Designing a helical binder against a MoaD/ThiS family protein

The site on this gammaproteobacterial MoaD/ThiS family protein posed a problem of mixed chemistry. Small and aliphatic residues from its helices and loops lay alongside charged side chains and exposed backbone, so a binder had to cover a nonpolar surface while accommodating the polar groups around it. All structures and changes in binding described here were computed, not measured.

The target sequence was MTTVTVRIPSPLRSHADGQAELTVSGATVGEILVELARRYPALGQRLLTPEGAVRPYVNLFVGERNLNALAGLDTPLQGGEVISVLPAVAGGQRGKGIRRA

The starting binder, a miniprotein of 93 residues, was MSEKEFEKKLKKVFGKKHQSLFEELAKKFRKLLKKVKKGEMNAFAANVAAYVLERRFKRRIKHLPKKERKKILKAIKEMKKFYKKQVKKILKQ

Modelled complex:
């Protein structure tokens, strides 16, 4: 059983029973998202479209790496990883502007 | 079209070469339906699971020649669509 930590940004914590971090089981990022959608449907709806794709304004990181630079939803998990949910506007730059890449 | 008729149709599209891929995908969709029938899966989570399965199998065929890959991908999408309809029918009741 592979488990990881999902970090929830403050604006979304009300949809996760107020929790800043969730422990979730899954062998891939996609499986983690399925489990989130099952356990916390309201949180899932903020992250995913009705069709199941990650919303454009949401960035997911596995550790320091953006999911889009990995294998997407098929990204394998070894256990103990931290998956961070971040808004797309701020995610890639970690600051105020795109020039800070 | 019944599940058996639909799967028989799609099995032919996968062909002998890709029978294990077809069987694995069909098994995973049937397992998803079983969870929905048991009440272990809401409609949204089921949609996410179906999307994840499509993406996984799309990746597994990336190495195939373009013509073959396009044909199998179309079949994967048809399977997803069919099983999502079955999920909807179960949850309507």
């Amino acid at each position: 059983m592979t488990t990881v930590t999902v970090r929830i940004p403050s604006p979304l914590r009300s949809h996760a029973d107020g929790q800043a971090e969730l422990t979730v089981s899954g062998a891939t990022v996609g499986e983690i998202l399925v489990e989130l959608a099952r356990r916390y449907p309201a949180l899932g709806q903020r992250l995913l479209t009705p069709e199941g794709a990650v919303r454009p304004y949401v960035n997911l990181f596995v550790g320091e790496r953006n999911l889009n630079a990995l294998a997407g939803l098929d990204t394998p998990l070894q256990g103990g990883e931290v998956i961070s949910v971040l808004p797309a506007v701020a995610g890639g730059q970690r600051g105020k502007g795109i020039r800070r890449a | 079209m019944s599940e058996k008729e639909f799967e028989k149709k799609l099995k032919k599209v996968f062909g002998k070469k890709h029978q294990s891929l077809f069987e694995e995908l069909a098994k995973k969709f049937r397992k998803l339906l079983k969870k929905v029938k048991k009440g272990e899966m809401n409609a949204f989570a089921a949609n996410v699971a179906a999307y994840v399965l499509e993406r996984r199998f799309k990746r597994r065929i990336k190495h195939l020649p373009k013509k073959e890959r396009k044909k199998i991908l179309k079949a994967i999408k048809e399977m997803k669509k069919f099983y999502k309809k079955q999920v909807k029918k179960i949850l309507k009741q």

The binder met the target mainly through its third helix. Phe44, Ala45, Val48, Ala49 and Val52 faced the target's helical residues and the adjoining loop, Asn47 and Tyr51 lay against its loops, and Arg56 and Arg59 reached the target's Asp74.

Computationally, the binder carrying Glu40→Lys/Asn47→Ser bound better than the starting design. In helix 3, Ser47 kept the hydrogen bond that asparagine had made to the backbone of the target's Pro50, while loop position 40 only grazed the target's Arg38 with either charge. These contacts did not explain the gain, and neither swap was tried alone. Both were carried forward.

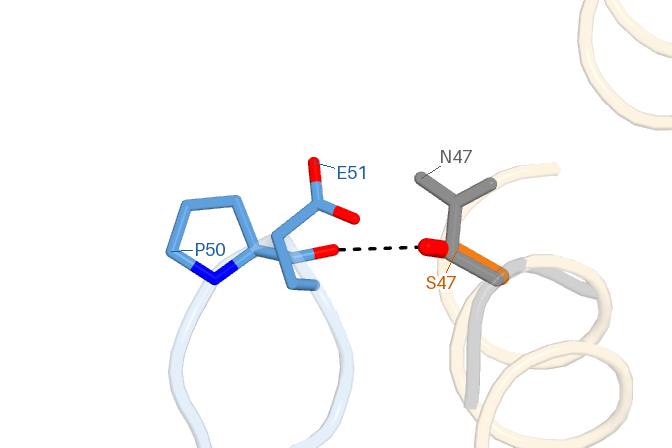
Asn47→Ser beside the target's Pro50 and Glu51, with the old side chain gray, the new one orange and target residues blue. Each close-up shows one of several predicted models, with close polar atoms joined by dashes; the text goes by what most predictions agree on, which may be fewer bonds.

With Phe44→Trp/Arg59→Glu, predicted affinity fell far below that of the best design so far, and no reliable bound structure emerged. Phe44 had rested against the target's Ala37, Gly44, Gln45 and Leu48, and Arg59 had formed a salt bridge with its Asp74. The larger indole may not have fitted, and glutamate would have put one acid near another; either could have been responsible.

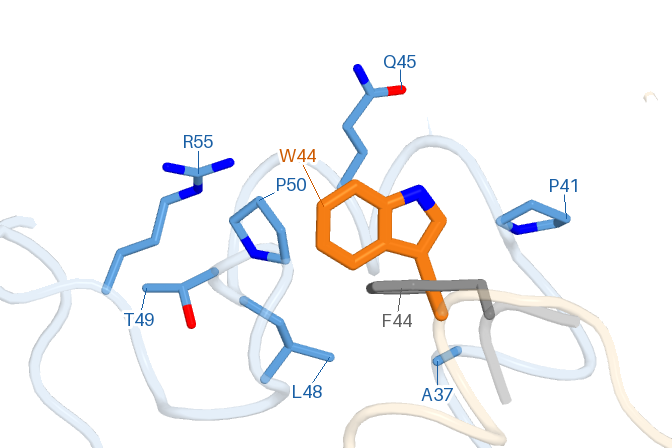
Phe44→Trp among the target's Ala37, Gln45, Leu48 and Pro50.

The modelled effect of Ala45→Asp/Val48→Tyr was also strongly unfavorable, leaving the binder without a convincing placement. Ala45 had sat against the target's Ala37 and Arg38, and Val48 against its Val34, Leu48 and Gly52. Burying a carboxylate costs it its water, and a tyrosine needs much more room than a valine, so both swaps plausibly disturbed this close packing.

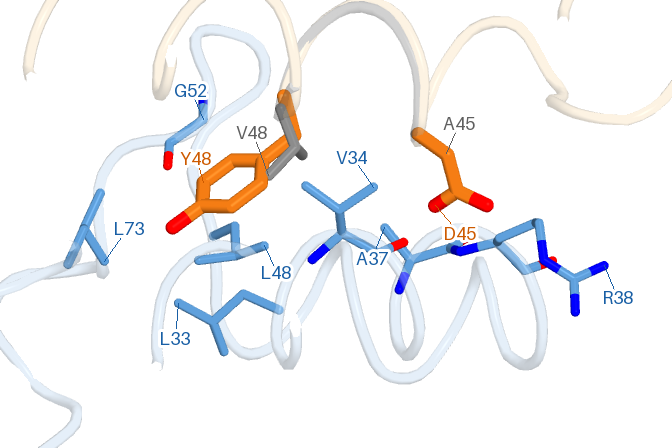
Ala45→Asp/Val48→Tyr laid onto the earlier design's pose, near the target's Val34, Ala37, Arg38 and Leu48.

The Arg56→Ser variant's predicted grip was tighter than that of the best design so far. Arginine had merely leaned on the target's Asp74, whereas serine donated a hydrogen bond to it. A short hydroxyl side chain apparently suited this spacing better than a long, flexible cation, despite the attraction expected between opposite charges. Ser56 was kept.

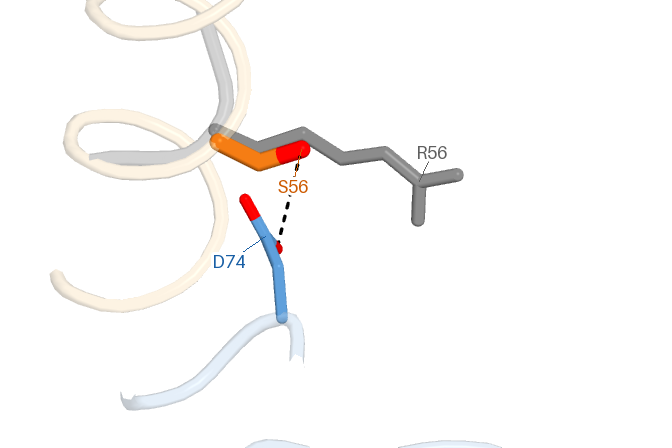
Arg56→Ser next to the target's Asp74.

In the calculations, the binder carrying Arg59→Val bound less well than the best design so far. One helical turn beyond Ser56, Arg59 had made both a salt bridge to the target's Asp74 and a hydrogen bond to the backbone of its Ala71. Valine could make neither and only brushed Asp74, which suggested that arginine's reach and polar tip were useful here.

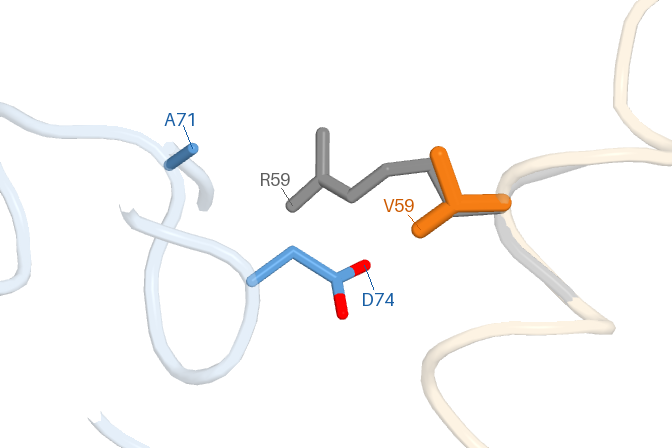
Arg59→Val near the target's Ala71 and Asp74.

After Phe44→Leu/Ala45→Gly, computed affinity dropped sharply. Leucine touched the same four target residues as phenylalanine, but glycine made only glancing contact with the target's Val34 and Ala37. The binder's Val52 traded the target's Gly30 for Leu73, Ala49 left the target's Val34, and Asn42 lost a hydrogen bond to the backbone of the target's Arg38. Two smaller side chains, together with glycine's flexibility, may have let the helix shift.

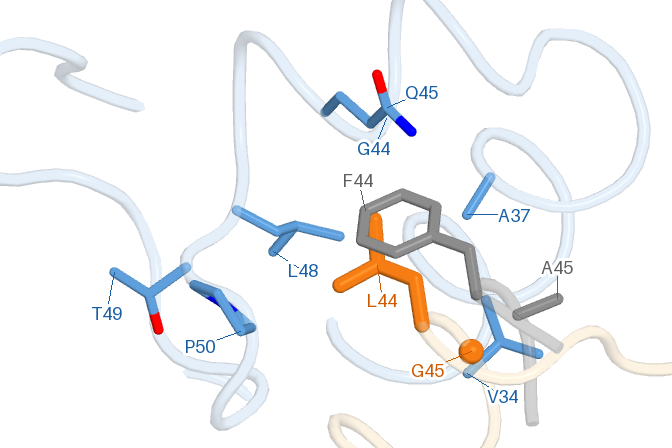
Phe44→Leu/Ala45→Gly with the target's Val34, Ala37, Gln45 and Leu48.

The pair Phe44→Tyr/Ala45→Gly was predicted to be very unfavorable for binding, and the complex could not be modelled with confidence. It added a hydroxyl to the ring beside the target's Gly44 and Leu48 and removed the methyl group that had met its Ala37 and Arg38. This design could not separate the two effects.

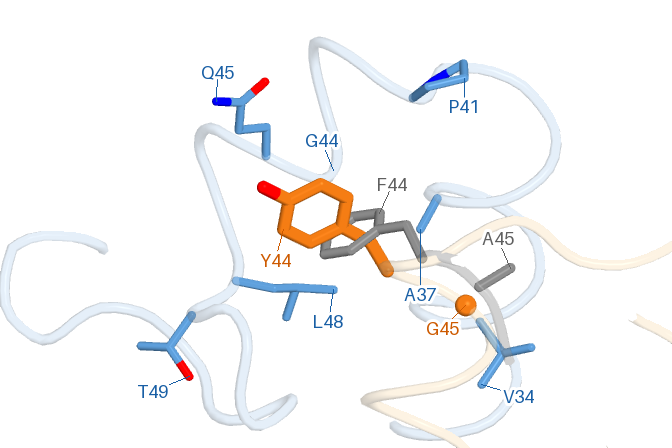
Phe44→Tyr/Ala45→Gly near the target's Ala37, Gly44, Gln45 and Leu48.

The modelled grip of the Lys31→Arg variant was about the same as that of the best design so far. Neither residue at this helix 2 position made lasting contact with the target, so little change was to be expected from exchanging one cation for another. The swap was not retained.

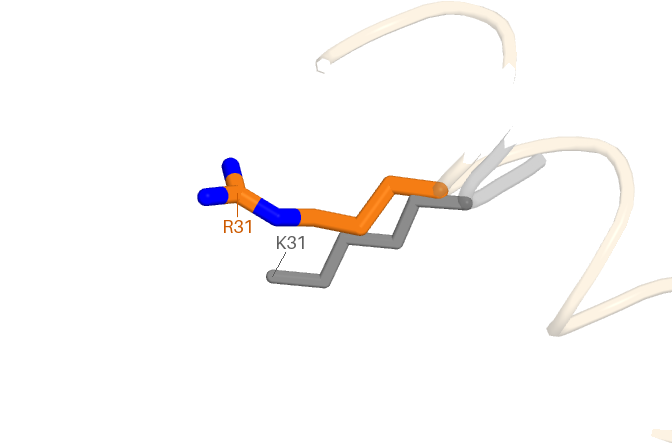
Lys31→Arg, with no target residue close enough to be drawn.

Computationally, the binder carrying Ser56→Arg/Leu91→Ala compared unfavorably with the best design so far. Restoring arginine replaced the hydrogen bond to the target's Asp74 with simple packing, although the binder's Val48 picked up the target's Leu33. Position 91, in helix 4, stayed clear of the target. The loss agreed with the earlier preference for serine, though a cost from Leu91→Ala could not be excluded.

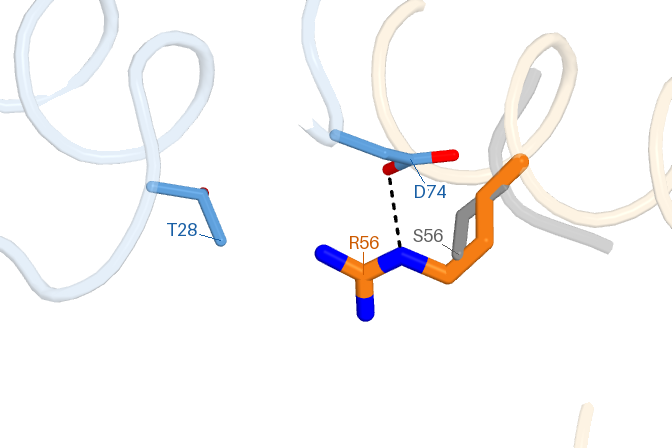
Ser56→Arg near the target's Thr28 and Asp74.

As a result of Val48→Leu/Arg59→Ile, predicted affinity decreased. The binder's new leucine reached the target's Leu33 but left its Gly52, and isoleucine lay against the target's Asp74 without either of arginine's polar bonds. Nearby contacts rearranged: Phe44 gained the target's Thr49 and Pro50, Tyr51 lost its Ala53, and Ser56 lost the hydrogen bond to Asp74. The added nonpolar contacts apparently did not repay those losses.

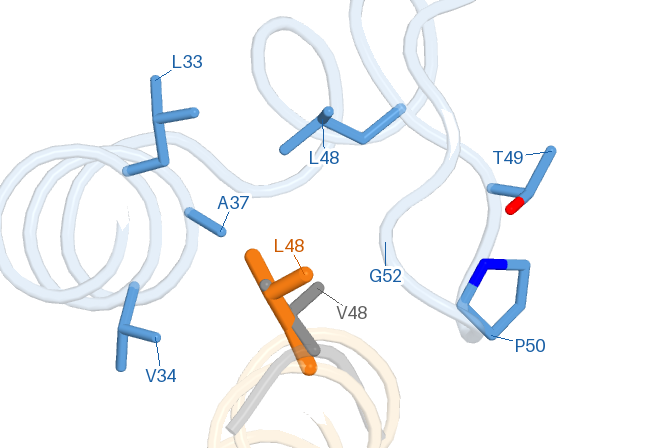
Val48→Leu among the target's Leu33, Val34, Leu48 and Gly52.

The computed effect of Phe44→Leu/Tyr51→Asp was a large loss of binding, with no dependable pose. Tyr51 had spread across the target's Gly52, Ala53 and Leu73. Aspartate offered little surface to cover them and would have brought negative charge near the target's Glu51. With Phe44 replaced too, both aromatic contacts were removed at once.

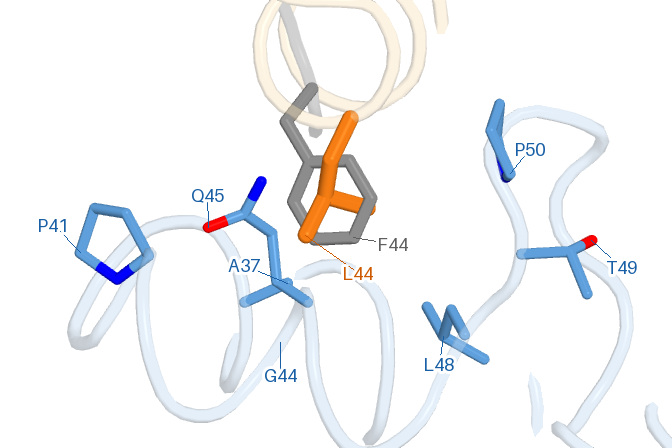
Phe44→Leu near the target's Ala37, Gly44, Gln45 and Leu48.

The Phe44→Tyr variant was predicted to hold the target far more loosely, and it yielded no trustworthy complex. Here the only difference from the best design so far was one hydroxyl. I would infer that the space bounded by the target's Ala37, Gly44, Gln45 and Leu48 offered neither room nor a hydrogen-bond partner at the tip of the ring. This swap alone could account for the earlier Phe44→Tyr/Ala45→Gly result.

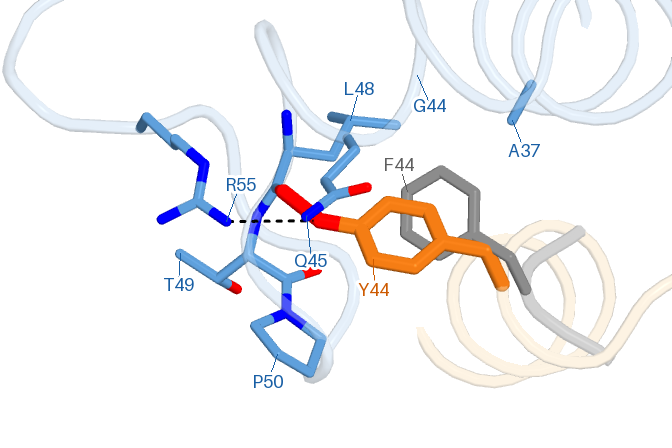
Phe44→Tyr beside the target's Ala37, Gly44, Gln45 and Leu48.

In the models, the binder carrying Phe44→Tyr/Lys84→Glu likewise bound far less well and had no credible placement. Lys84, in helix 4, had formed a salt bridge with the target's Glu51, which charge reversal would remove. Since tyrosine was already so disruptive by itself, this design said little about the worth of that bridge.

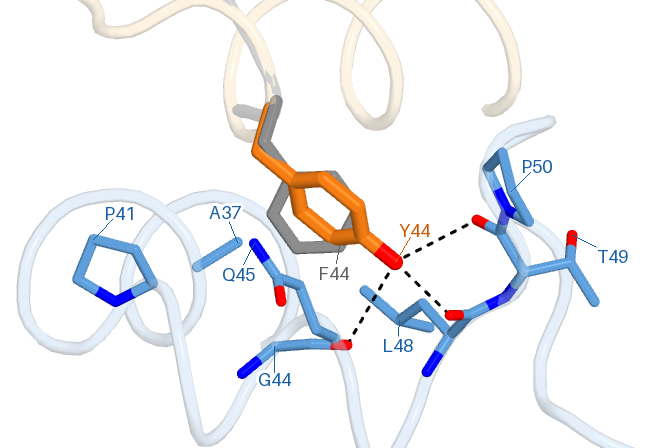
Phe44→Tyr with the target's Ala37, Pro41, Gln45 and Leu48.

With Asn42→Arg/Val52→Ala, expected affinity fell steeply and the binding mode became uncertain. Asn42, in the loop before helix 3, had hydrogen-bonded to the backbone of the target's Ala37 and Arg38, while Val52 had covered its Gly30. Arginine may have been awkward beside the target's own arginine, and alanine may have been too short to reach a glycine, which has no side chain to meet it.

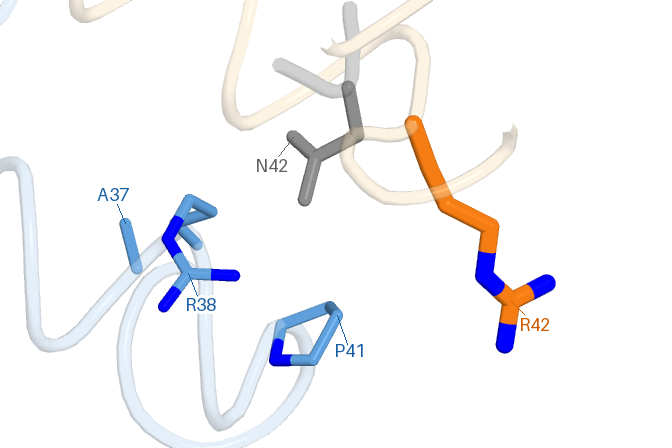
Asn42→Arg near the target's Ala37, Arg38 and Pro41.

The predicted effect of Ala45→Ile/Tyr51→Glu was strongly unfavorable, again without a well-defined complex. Isoleucine placed a bulky branched group where alanine had fitted against the target's Ala37 and Arg38. Glutamate replaced the ring over the target's Gly52, Ala53 and Leu73 with an acid. Crowding and lost nonpolar cover were both plausible causes.

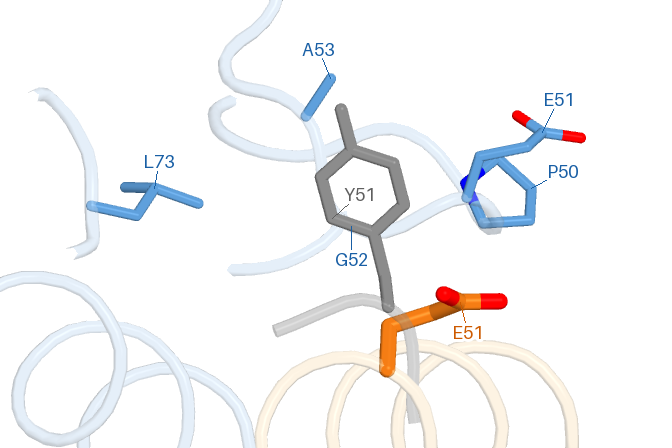
Tyr51→Glu near the target's Glu51, Gly52, Ala53 and Leu73.

The computed grip of the Ala45→Pro/Arg55→Gln variant was tighter than that of the best design so far. Proline kept alanine's contacts with the target's Ala37 and Arg38, and glutamine settled against its Leu73, where arginine had only skimmed Asp74. Proline is compact and often tolerated near the start of a helix, which it may have stiffened here. The gain came despite the loss of both Asn42 hydrogen bonds and of Met41's contact with the target's Val34. Both swaps were kept, with the credit unresolved between them.

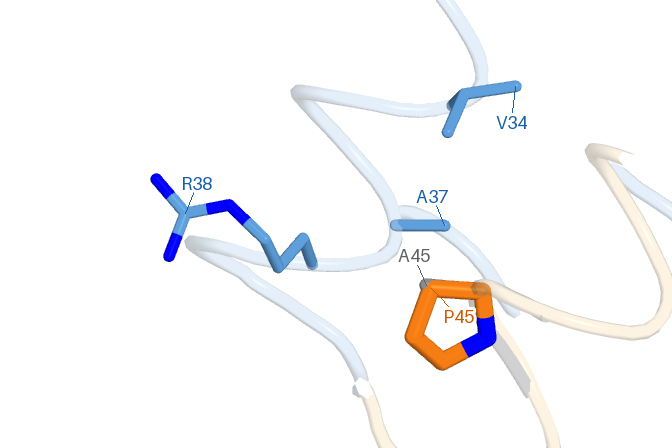
Ala45→Pro beside the target's Val34, Ala37 and Arg38.

Computationally, the binder carrying Tyr51→Phe/Val52→Glu bound much less well than the best design so far and could not be placed reliably. Tyr51 had been touching the target's Glu51, Gly52, Ala53 and Leu73, and Val52 its Gly30. Pressing a carboxylate into that close contact seemed the likelier problem, but the loss of the tyrosine hydroxyl was not tested separately.

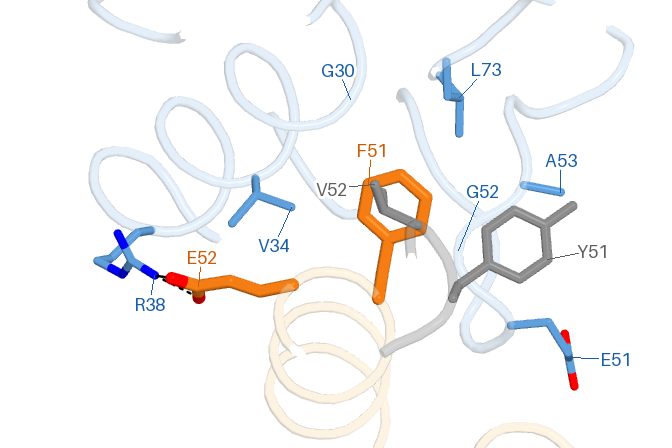
Tyr51→Phe/Val52→Glu among the target's Gly30, Val34, Gly52 and Leu73.

As a result of Ser56→Asp/Lys80→Arg, predicted affinity decreased greatly. Aspartate put a negative charge against the target's Asp74, where serine had donated a hydrogen bond. In helix 4, Arg80 just reached the target's Glu51, which lysine had not steadily touched, and Ser47 gained a hydrogen bond to that residue's backbone. Repulsion between the aspartates probably outweighed these additions.

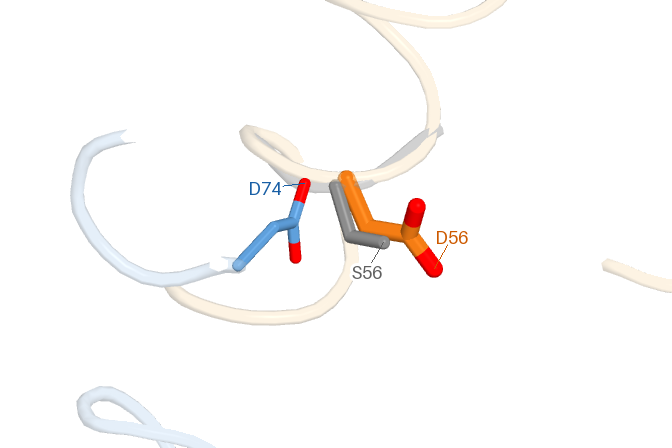
Ser56→Asp next to the target's Asp74.

The best design overall therefore carried Glu40→Lys/Ala45→Pro/Asn47→Ser/Arg55→Gln/Arg56→Ser. It had a confidently modelled interface and was predicted to bind far better than the starting design.

Its sequence was MSEKEFEKKLKKVFGKKHQSLFEELAKKFRKLLKKVKKGKMNAFPASVAAYVLEQSFKRRIKHLPKKERKKILKAIKEMKKFYKKQVKKILKQ

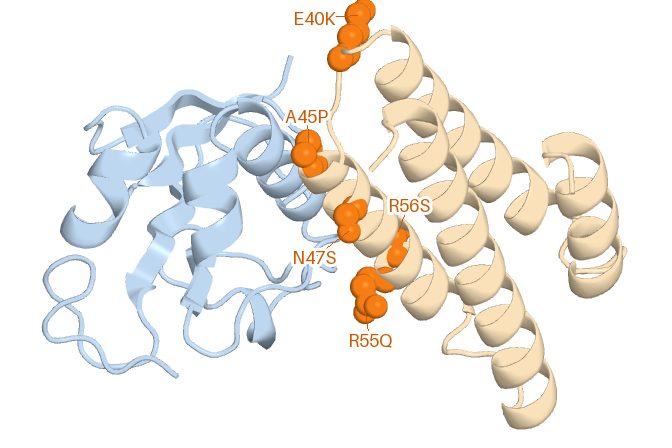
The final complex, with the target pale blue, the binder pale orange and the side chains that differ from the start as orange spheres.

Taken together, the predictions favored a closely fitted helix with a nonpolar center and well-placed hydrogen-bond donors. They favored phenylalanine at binder position 44, against the target's Ala37, Gly44, Gln45 and Leu48, and a compact alanine or proline at 45. The binder's Val48, Ala49 and Val52 covered the target's Val34, Leu48 and Gly30, while Tyr51 and Gln55 met its Leu73, although most swaps in this region were tested only in pairs. Among the polar positions, Ser47 bonded to the backbone of the target's Pro50, and serine was preferred at 56 as a donor to its Asp74. Arginine was preferred at 59, even though it only packed against the target's Ala71 and Asp74 in the final model. The clearest thing to avoid was tyrosine at 44. The predictions also argued against shortening Arg59 to an aliphatic residue and, less directly, against other replacements of Phe44, glycine or bulk at 45, larger residues at 48, and acids on the packing face or beside the target's Asp74.